Engineer: The target is a DUF3127 domain-containing protein from Bacteroidota, possibly just one domain of it. Its sequence is METTAKLKKIFPIVTGQGKNGTWKKQELLFEIGGQYPKSLFGAIWGDKVDTTLLKEGNTLRLFFDIESREFNGRWYTDVKIWKLEPETGSTSSPLQDSPPVSDVAPDDLGYDPMDPLPF

The starting antibody Fv is VH: QVQLVQSGAEVKKPGASVKLSCKASGFISTYNLISWVRQAPGQGLEWMGEIDLNSGETNYAQKFQGRVTITADTSTSTAYMELSSLRSEDTAVYYCARLQVYFYADSSNPDGVYFDSWGQGTLVTVSS VL: DIQMTQSPSSLSASVGDKVTITCHASQGISDNLAWYQQKPGKAPKPLIYASDILLSGVPSRFSGGGSGADYTLTISSLQPEDFATYYCQQLYNLPYTFGQGTKVEIK

Predicted starting complex, target first:
């Protein structure tokens, strides 16, 4: 997934030992939207992301995954950032890959309008 | 960092109710689960219940079911705990605490769960 | 409810001593165990989560261990600031129950 967002707050790096080795996380608060801004809270895990772009006030292109997991009757959703880019030349959100995405159906008319790839 | 600031001490008579507050500030998170934990004088810690500050969903320990009501005001990031039908054995320090849940590995189970932030505690004295 | 039993209830020790506190759960809790330190008049402070993972800023003389239903907290060389009450807590299933506490005192 991809969006353009303004970096509002950089939280301290947190490290620790997990069952699968050492982990490192840095949480980040972004603002998305113009006239009616919304918050996006995400995190960078490990060292795979270039952090030289992390300056409060910067507008960035975020590349992220969303994952939800359940614990004791509650769902925990994480925004996992795997790439950052400068704002230059970016398109806005590309919803096209998704719209009827998957739900289109197997297949009532057989084709959803955006199912080009099975070809 | 999250800071939890609780309301001041209370003195109550048996049969009364008490309502305590816990204001969360500082760190913004998608997971704002606040628990209430009490400690009677010279005794251990006892988990009472929890609330999600965002959804208002609650869970209560069965021992307190029917006497405890936990609520939240999302606009102020404040949790409230009301304990009714007070008895002398309800004399305790009442803490609020935030539950931290880590999902680091690609597994269905959390990698860590603990209370990472605690309020300063509120003494409730119930005496006749 | 999962019952948590700590042992001992109290102990006296000297600076430099090794201290071990045990915590027994009434069923297996799959390492969903935290340890807390509490000093008089203060809120509990987390030390360890997931049975053996030290929180940032906790001295390396603290360690956790165990599995299944039986867990330990060890202080390898007791320091003056370590005199406190220690609690284990299971976070496997609601309600999230605590052990009764272990008070560590200067001899």
């Amino acid at each position: 997934m991809e969006t353009t967002a303004k970096l509002k707050k950089i939280f301290p790096i947190v490290t620790g030992q997990g069952k699968n080795g050492t982990w490192k996380k840095q949480e980040l608060l972004f603002e998305i939207g113009g006239q009616y801004p919304k918050s996006l809270f995400g995190a960078i895990w490990g060292d795979k992301v270039d952090t030289t772009l992390l300056k409060e006030g910067n507008t960035l292109r975020l590349f992220f995954d969303i994952e939800s997991r359940e614990f004791n009757g509650r769902w925990y959703t994480d925004v996992k950032i795997w790439k950052l880019e400068p704002e230059t030349g970016s398109t806005s959100s590309p919803l096209q890959d998704s719209p009827p995405v998957s739900d289109v159906a197997p297949d009532d008319l057989g084709y959803d309008p955006m199912d080009p790839l099975p070809f | 960092q999250v800071q939890l600031v609780q309301s001041g001490a209370e003195v109550k008579k048996p049969g009364a109710s008490v309502k305590l507050s816990c204001k969360a500030s500082g760190f913004i998170s998608t997971y704002n689960l606040i628990s209430w934990v009490r400690q009677a004088p010279g005794q251990g810690l006892e988990w009472m219940g929890e609330i999600d500050l965002n959804s208002g969903e609650t869970n209560y320990a069965q021992k307190f079911q029917g006497r405890v009501t936990i609520t939240a005001d999302t606009s102020t990031s404040t949790a409230y705990m009301e304990l009714s039908s007070l008895r002398s054995e309800d004399t305790a320090v009442y803490y609020c605490a935030r539950l931290q849940v880590y999902f680091y590995a690609d597994s269905s189970n959390p990698d860590g769960v603990y209370f990472d932030s605690w309020g300063q505690g509120t003494l409730v004295t119930v005496s006749s | 409810d999962i019952q948590m039993t700590q042992s001992p209830s109290s102990l006296s020790a000297s600076v430099g001593d090794k201290v071990t506190i045990t915590c027994h759960a009434s069923q297996g809790i799959s390492d969903n165990l935290a340890w807390y330190q509490q000093k008089p008049g203060k809120a509990p402070k987390p030390l360890i989560y997931a049975s053996d993972i030290l929180l940032s800023g906790v001295p390396s003389r603290f360690s956790g261990g165990g599995s299944g239903a039986d867990y330990t907290l060890t202080i390898s060389s007791l320091q003056p600031e370590d005199f406190a009450t220690y609690y284990c807590q299971q976070l496997y299933n609601l309600p999230y129950t605590f052990g009764q506490g272990t008070k560590v005192e200067i001899k």

Where is the site?

Analyst: Mostly on strands, where the target's aromatic F11, W23, F41, W45, F71 and Y76 mix with charged R69, R74, D78 and K80. Its loops add K19 and N72. Numbering is sequential along the target, heavy chain (HC) and light chain (LC). All structures and binding changes here are computed, not measured.

Engineer: Take HC T30→A, V101→I, Y102→F and Y104→F together. Respectively, the old residues graze the target's F41 and T77, and contact F71 and Y76, W23, and both W23 and W45. Would binding suffer?

Analyst: No, it is predicted to improve, so this variant becomes the parent. The pose shifts: HC A30 settles on F41, the other three keep their partners, and HC E50 gains a salt bridge to target R74. Greasier side chains plausibly suit these aromatic patches, but no single substitution can take the credit.

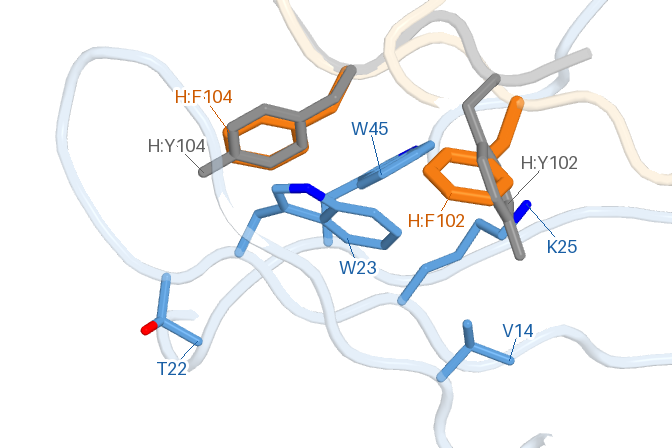
HC Y104→F and Y102→F near target W23 and W45, with old side chains gray, new ones orange and target residues blue. Here and below, any dashes link polar atoms that lie close in one sampled model; some don't hold up in repeat predictions, and the text doesn't count them.

Engineer: In HC, E57 pairs with target R74, F102 lies on W23, F104 lies on W23 and W45, and S117 has no steady partner. How does E57→G, F102→V, F104→Y and S117→R stack up against the parent?

Analyst: Behind it in predicted binding, with no reliable pose to inspect. Losing a ring against W23 may matter, but the substitutions can't be separated.

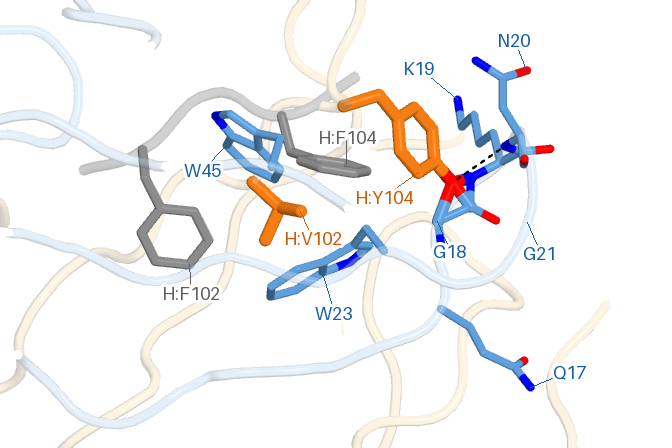
HC F104→Y and F102→V with target W23, W45 and the Q17 to G21 stretch.

Engineer: Consider HC A30→D, Y31→K and F103→Q with LC L55→W. A30 touches target F41, Y31 lies on Y76 and hydrogen-bonds to D78 and the T77 backbone, and F103 contacts R69, F71 and Y76. LC L55 has no regular contact. Is this predicted to be the better binder?

Analyst: No, far worse, and its placement is uncertain. Three residues that rest on target aromatics turn polar or charged, which probably sacrifices hydrophobic packing.

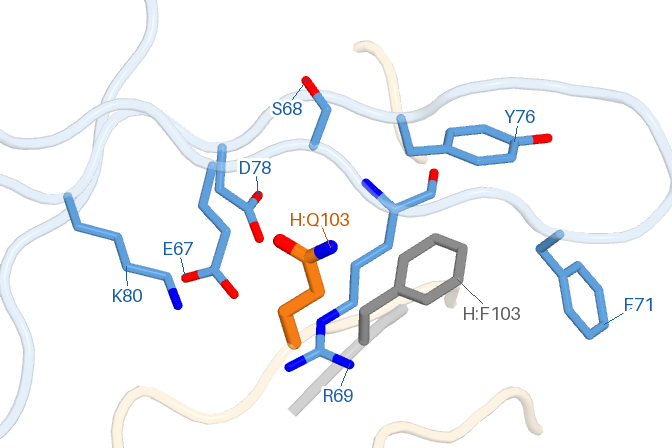
HC F103→Q with target R69, F71 and Y76.

Engineer: HC I28 sits against target F11 and F41. Would ordering I28→S give me a better binder?

Analyst: No, an equivalent one is expected, so the parent stays. Serine keeps F11 but loses F41, while HC D106 gains a salt bridge to target R69. Bulk at 28 seems dispensable.

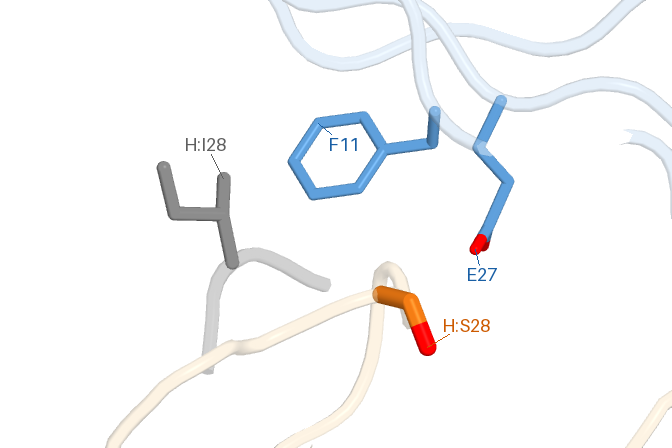
HC I28→S with target F11 and E27, the old binder laid onto the new pose.

Engineer: HC S29 brushes target E27 and F41, HC F102 rests on W23, and HC F103 on R69, F71 and Y76. The LC Y92 backbone hydrogen-bonds to N72. Would HC S29→G, F102→S and F103→A with LC Y92→K be a gain or a loss?

Analyst: A predicted loss, with no dependable pose. Removing two neighboring rings from CDR-H3 likely strips away much of its packing surface, though neither is tested alone here.

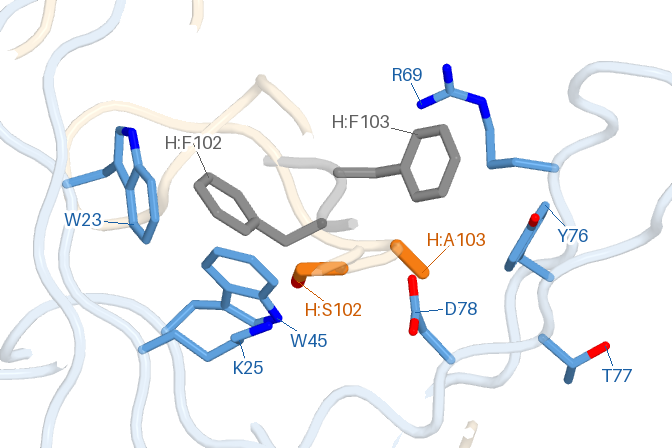
HC F103→A and F102→S with target W23, R69 and Y76, the variant laid onto the parent's pose.

Engineer: HC S117 makes no lasting contact with the target. Does S117→Q leave binding unchanged?

Analyst: Yes, essentially unchanged in the prediction. Glutamine finds no steady partner either, and the parent keeps serine.

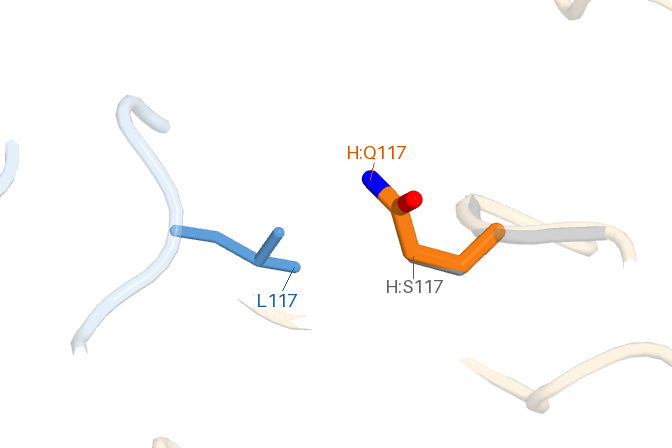
HC S117→Q with target L117, the old binder laid onto the new pose.

Engineer: LC N32 also lacks a stable contact. If it becomes tyrosine, N32→Y, would binding suffer?

Analyst: No, modelled binding improves, and this is the new parent. The tyrosine reaches target F71, so added ring-on-ring packing is a likely reason. Backbone hydrogen bonds rearrange too: HC F104 gains one to target R69, HC A105 switches from R69 to K80, and HC Y31 loses its bond to the T77 backbone.

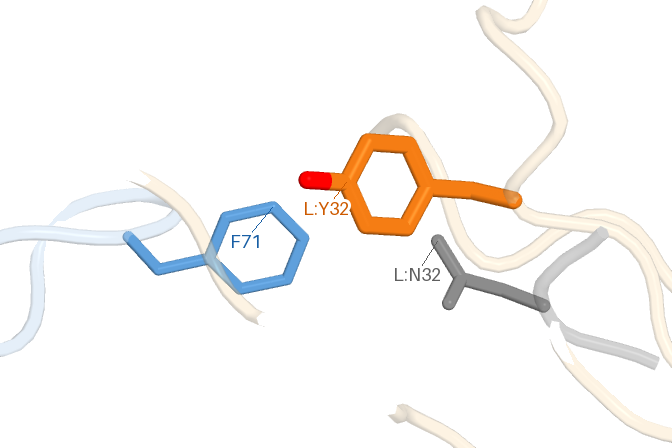
LC N32→Y with target F71.

Engineer: HC F103 now lies against target R69 and Y76. How does F103→E compare with the parent?

Analyst: Far behind in predicted binding, with no trustworthy pose. Glutamate could in principle pair with arginine, but the site apparently needs a broad nonpolar face, and nearby target E67 and D78 may repel an acid. That fits the glutamine and alanine variants, and here the substitution stands alone.

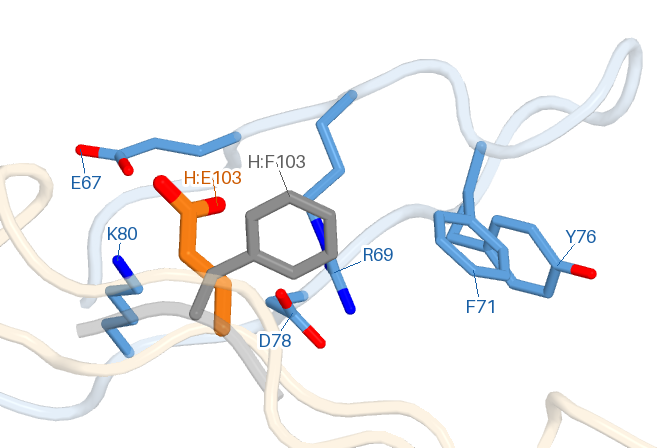
HC F103→E with target E67, R69, Y76 and D78.

Engineer: In HC, I28 contacts target F11 and F41, L33 contacts R74 and Y76, and F104 contacts W23 and W45. The F104 and A105 backbones bond to R69 and K80, respectively. Is I28→L, L33→F, F104→Y and A105→Y predicted to bind better?

Analyst: No, worse. HC Y105 spreads over target E67, S68, R69 and D78 and forms new hydrogen bonds, while F33 and Y104 keep their packing partners. But L28 only skims F11, both backbone bonds disappear, and HC D52 loses its salt bridge to target R74. The added bulk may displace more useful contacts than it creates.

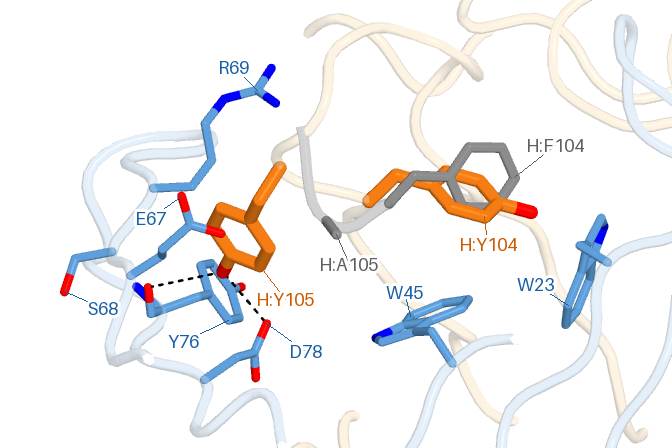
HC A105→Y and F104→Y with target W23, W45, E67, R69 and D78.

Engineer: LC D52 has no consistent partner in this parent. Would ordering D52→Y get me a better binder?

Analyst: No, the prediction is about level, so aspartate stays. The pose shifts, yet tyrosine only grazes target G18 and K19, a loop that probably offers a ring little to lie on.

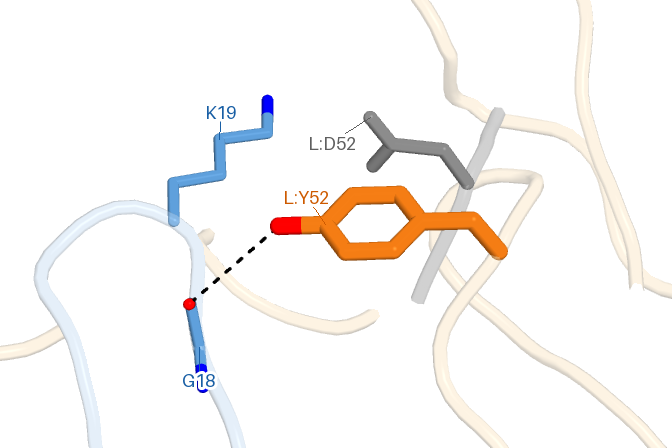
LC D52→Y with target G18 and K19.

Engineer: LC L94 rests on target N72. Is L94→Y a gain or a loss?

Analyst: Neither, as computed. Tyrosine rests on the same residue, so its extra size seems to add nothing, and leucine is kept.

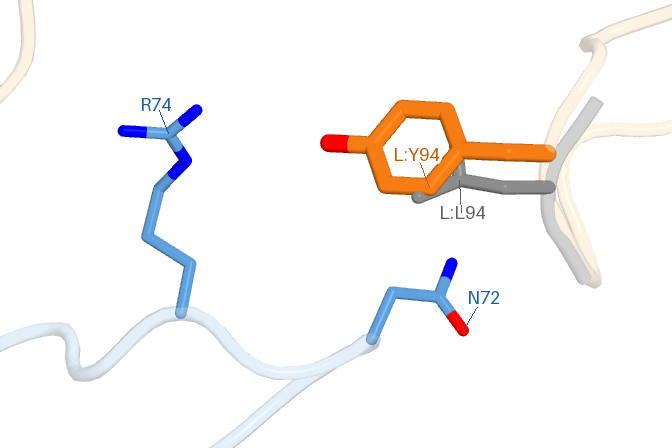
LC L94→Y with target N72 and R74.

Engineer: LC Y96 hydrogen-bonds to target N72. Does Y96→F leave binding unchanged?

Analyst: Yes, predicted binding holds and the parent stands. Phenylalanine just brushes F71 and N72, and LC Y32 comes off F71. The LC L94 backbone picks up a bond to N72, perhaps compensating for the missing hydroxyl.

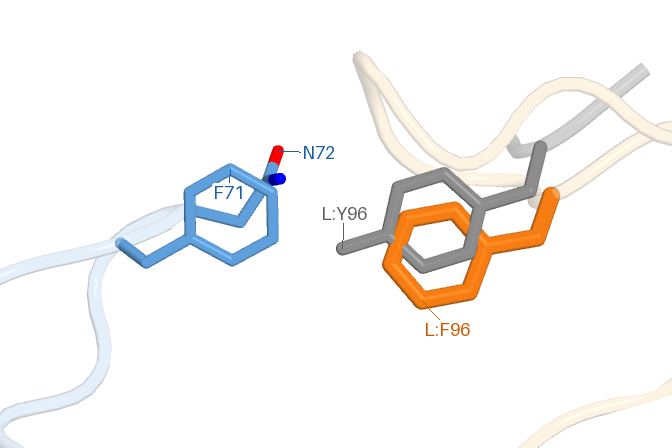
LC Y96→F with target F71 and N72.

Engineer: HC Y31 lies on target Y76 and bonds to D78, HC I51 has no steady contact, the HC S107 backbone bonds to R69, and LC Y32 meets F71. With HC Y31→F, I51→V and S107→H plus LC Y32→K, would binding suffer?

Analyst: Yes, it is predicted to. The pose moves, and although HC H107 bonds to target E67 and R69, HC F31 loses D78 and LC K32 scarcely reaches F71. HC P110 also leaves F71, and HC D52 leaves R74. Poorer coverage of F71 may contribute, but the cause isn't isolated.

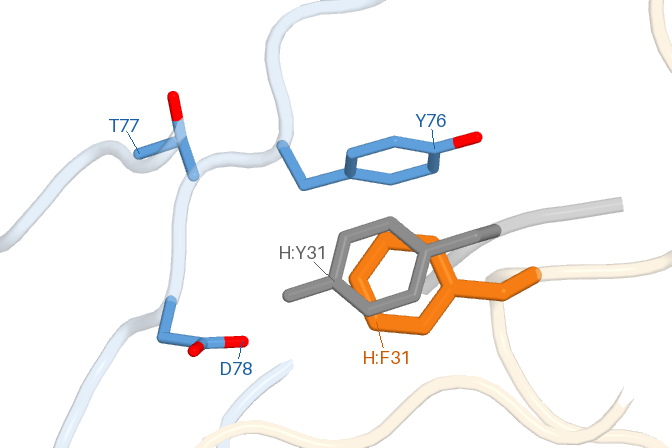
HC Y31→F with target Y76, T77 and D78.

Engineer: HC A105 bonds to target K80 through its backbone. Where does A105→P stand against the parent?

Analyst: Ahead in predicted binding, so it becomes the parent. Proline keeps the K80 bond and adds packing against target W45. Its compact ring may also stiffen CDR-H3 in a suitable shape, whereas the bulky tyrosine tried here lost that bond.

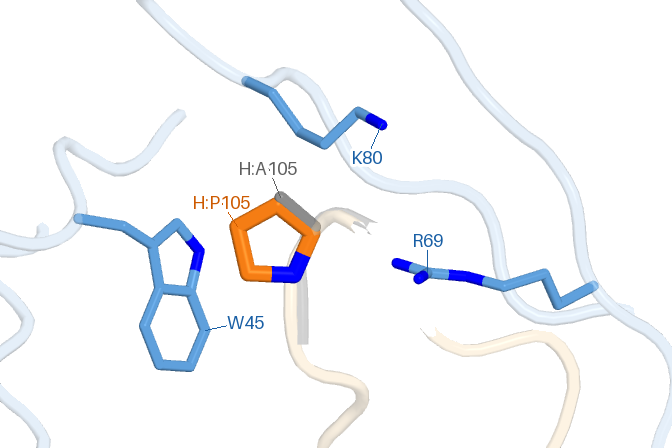
HC A105→P with target W45, R69 and K80.

Engineer: HC E57 forms a salt bridge with target R74. Is E57→G predicted to be the better binder?

Analyst: No, comparable, so glutamate stays. Glycine hardly touches R74, but HC E50 and D52 also pair with that arginine in the parent, which may make a third acid redundant. So the earlier combination containing E57→G probably fell behind for other reasons.

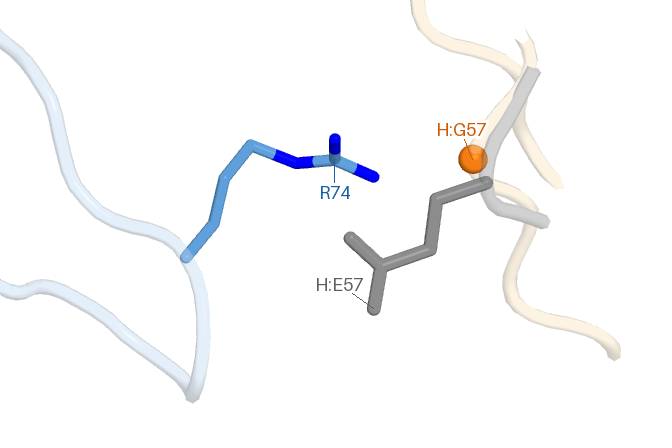
HC E57→G with target R74.

Engineer: Which design comes out best overall?

Analyst: The one carrying HC T30→A, V101→I, Y102→F, Y104→F and A105→P with LC N32→Y. It is predicted to bind far better than the start, with moderate confidence in the interface. Its sequence is VH: QVQLVQSGAEVKKPGASVKLSCKASGFISAYNLISWVRQAPGQGLEWMGEIDLNSGETNYAQKFQGRVTITADTSTSTAYMELSSLRSEDTAVYYCARLQIFFFPDSSNPDGVYFDSWGQGTLVTVSS VL: DIQMTQSPSSLSASVGDKVTITCHASQGISDYLAWYQQKPGKAPKPLIYASDILLSGVPSRFSGGGSGADYTLTISSLQPEDFATYYCQQLYNLPYTFGQGTKVEIK

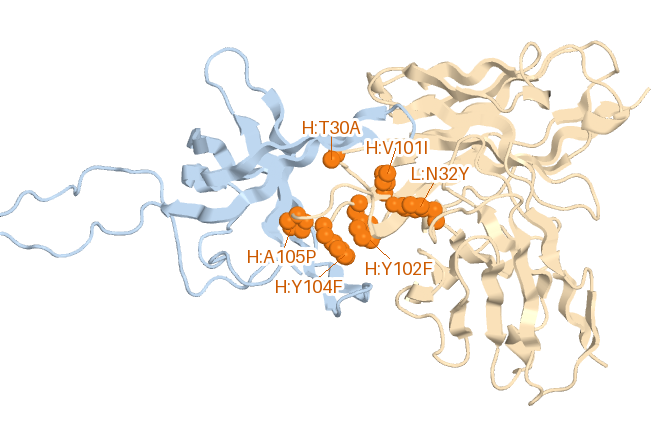
The final complex, target pale blue and binder pale orange, with side chains that differ from the start as orange spheres.

Engineer: So what does this target want from a binder?

Analyst: The predictions favor a hydrophobic CDR-H3 spread across the target's aromatics: HC I101 on F71 and Y76, F102 and F104 on W23, and compact P105 joining F104 on W45. The clearest requirement is HC F103 against R69 and Y76. Tyrosine is favored at LC 32, though its F71 contact doesn't persist in the final model.

Around that core, the best design has HC Y31 bonding to target D78, HC acids facing R74, and CDR-H3 backbone bonds to R69 and K80. HC 28, 57 and 117 and LC 52, 94 and 96 each tolerate the single substitution tried. Above all, the predictions argue against an acid at HC 103. They also disfavor combinations that swap the central rings for small or polar side chains, or add bulk at the expense of those backbone bonds.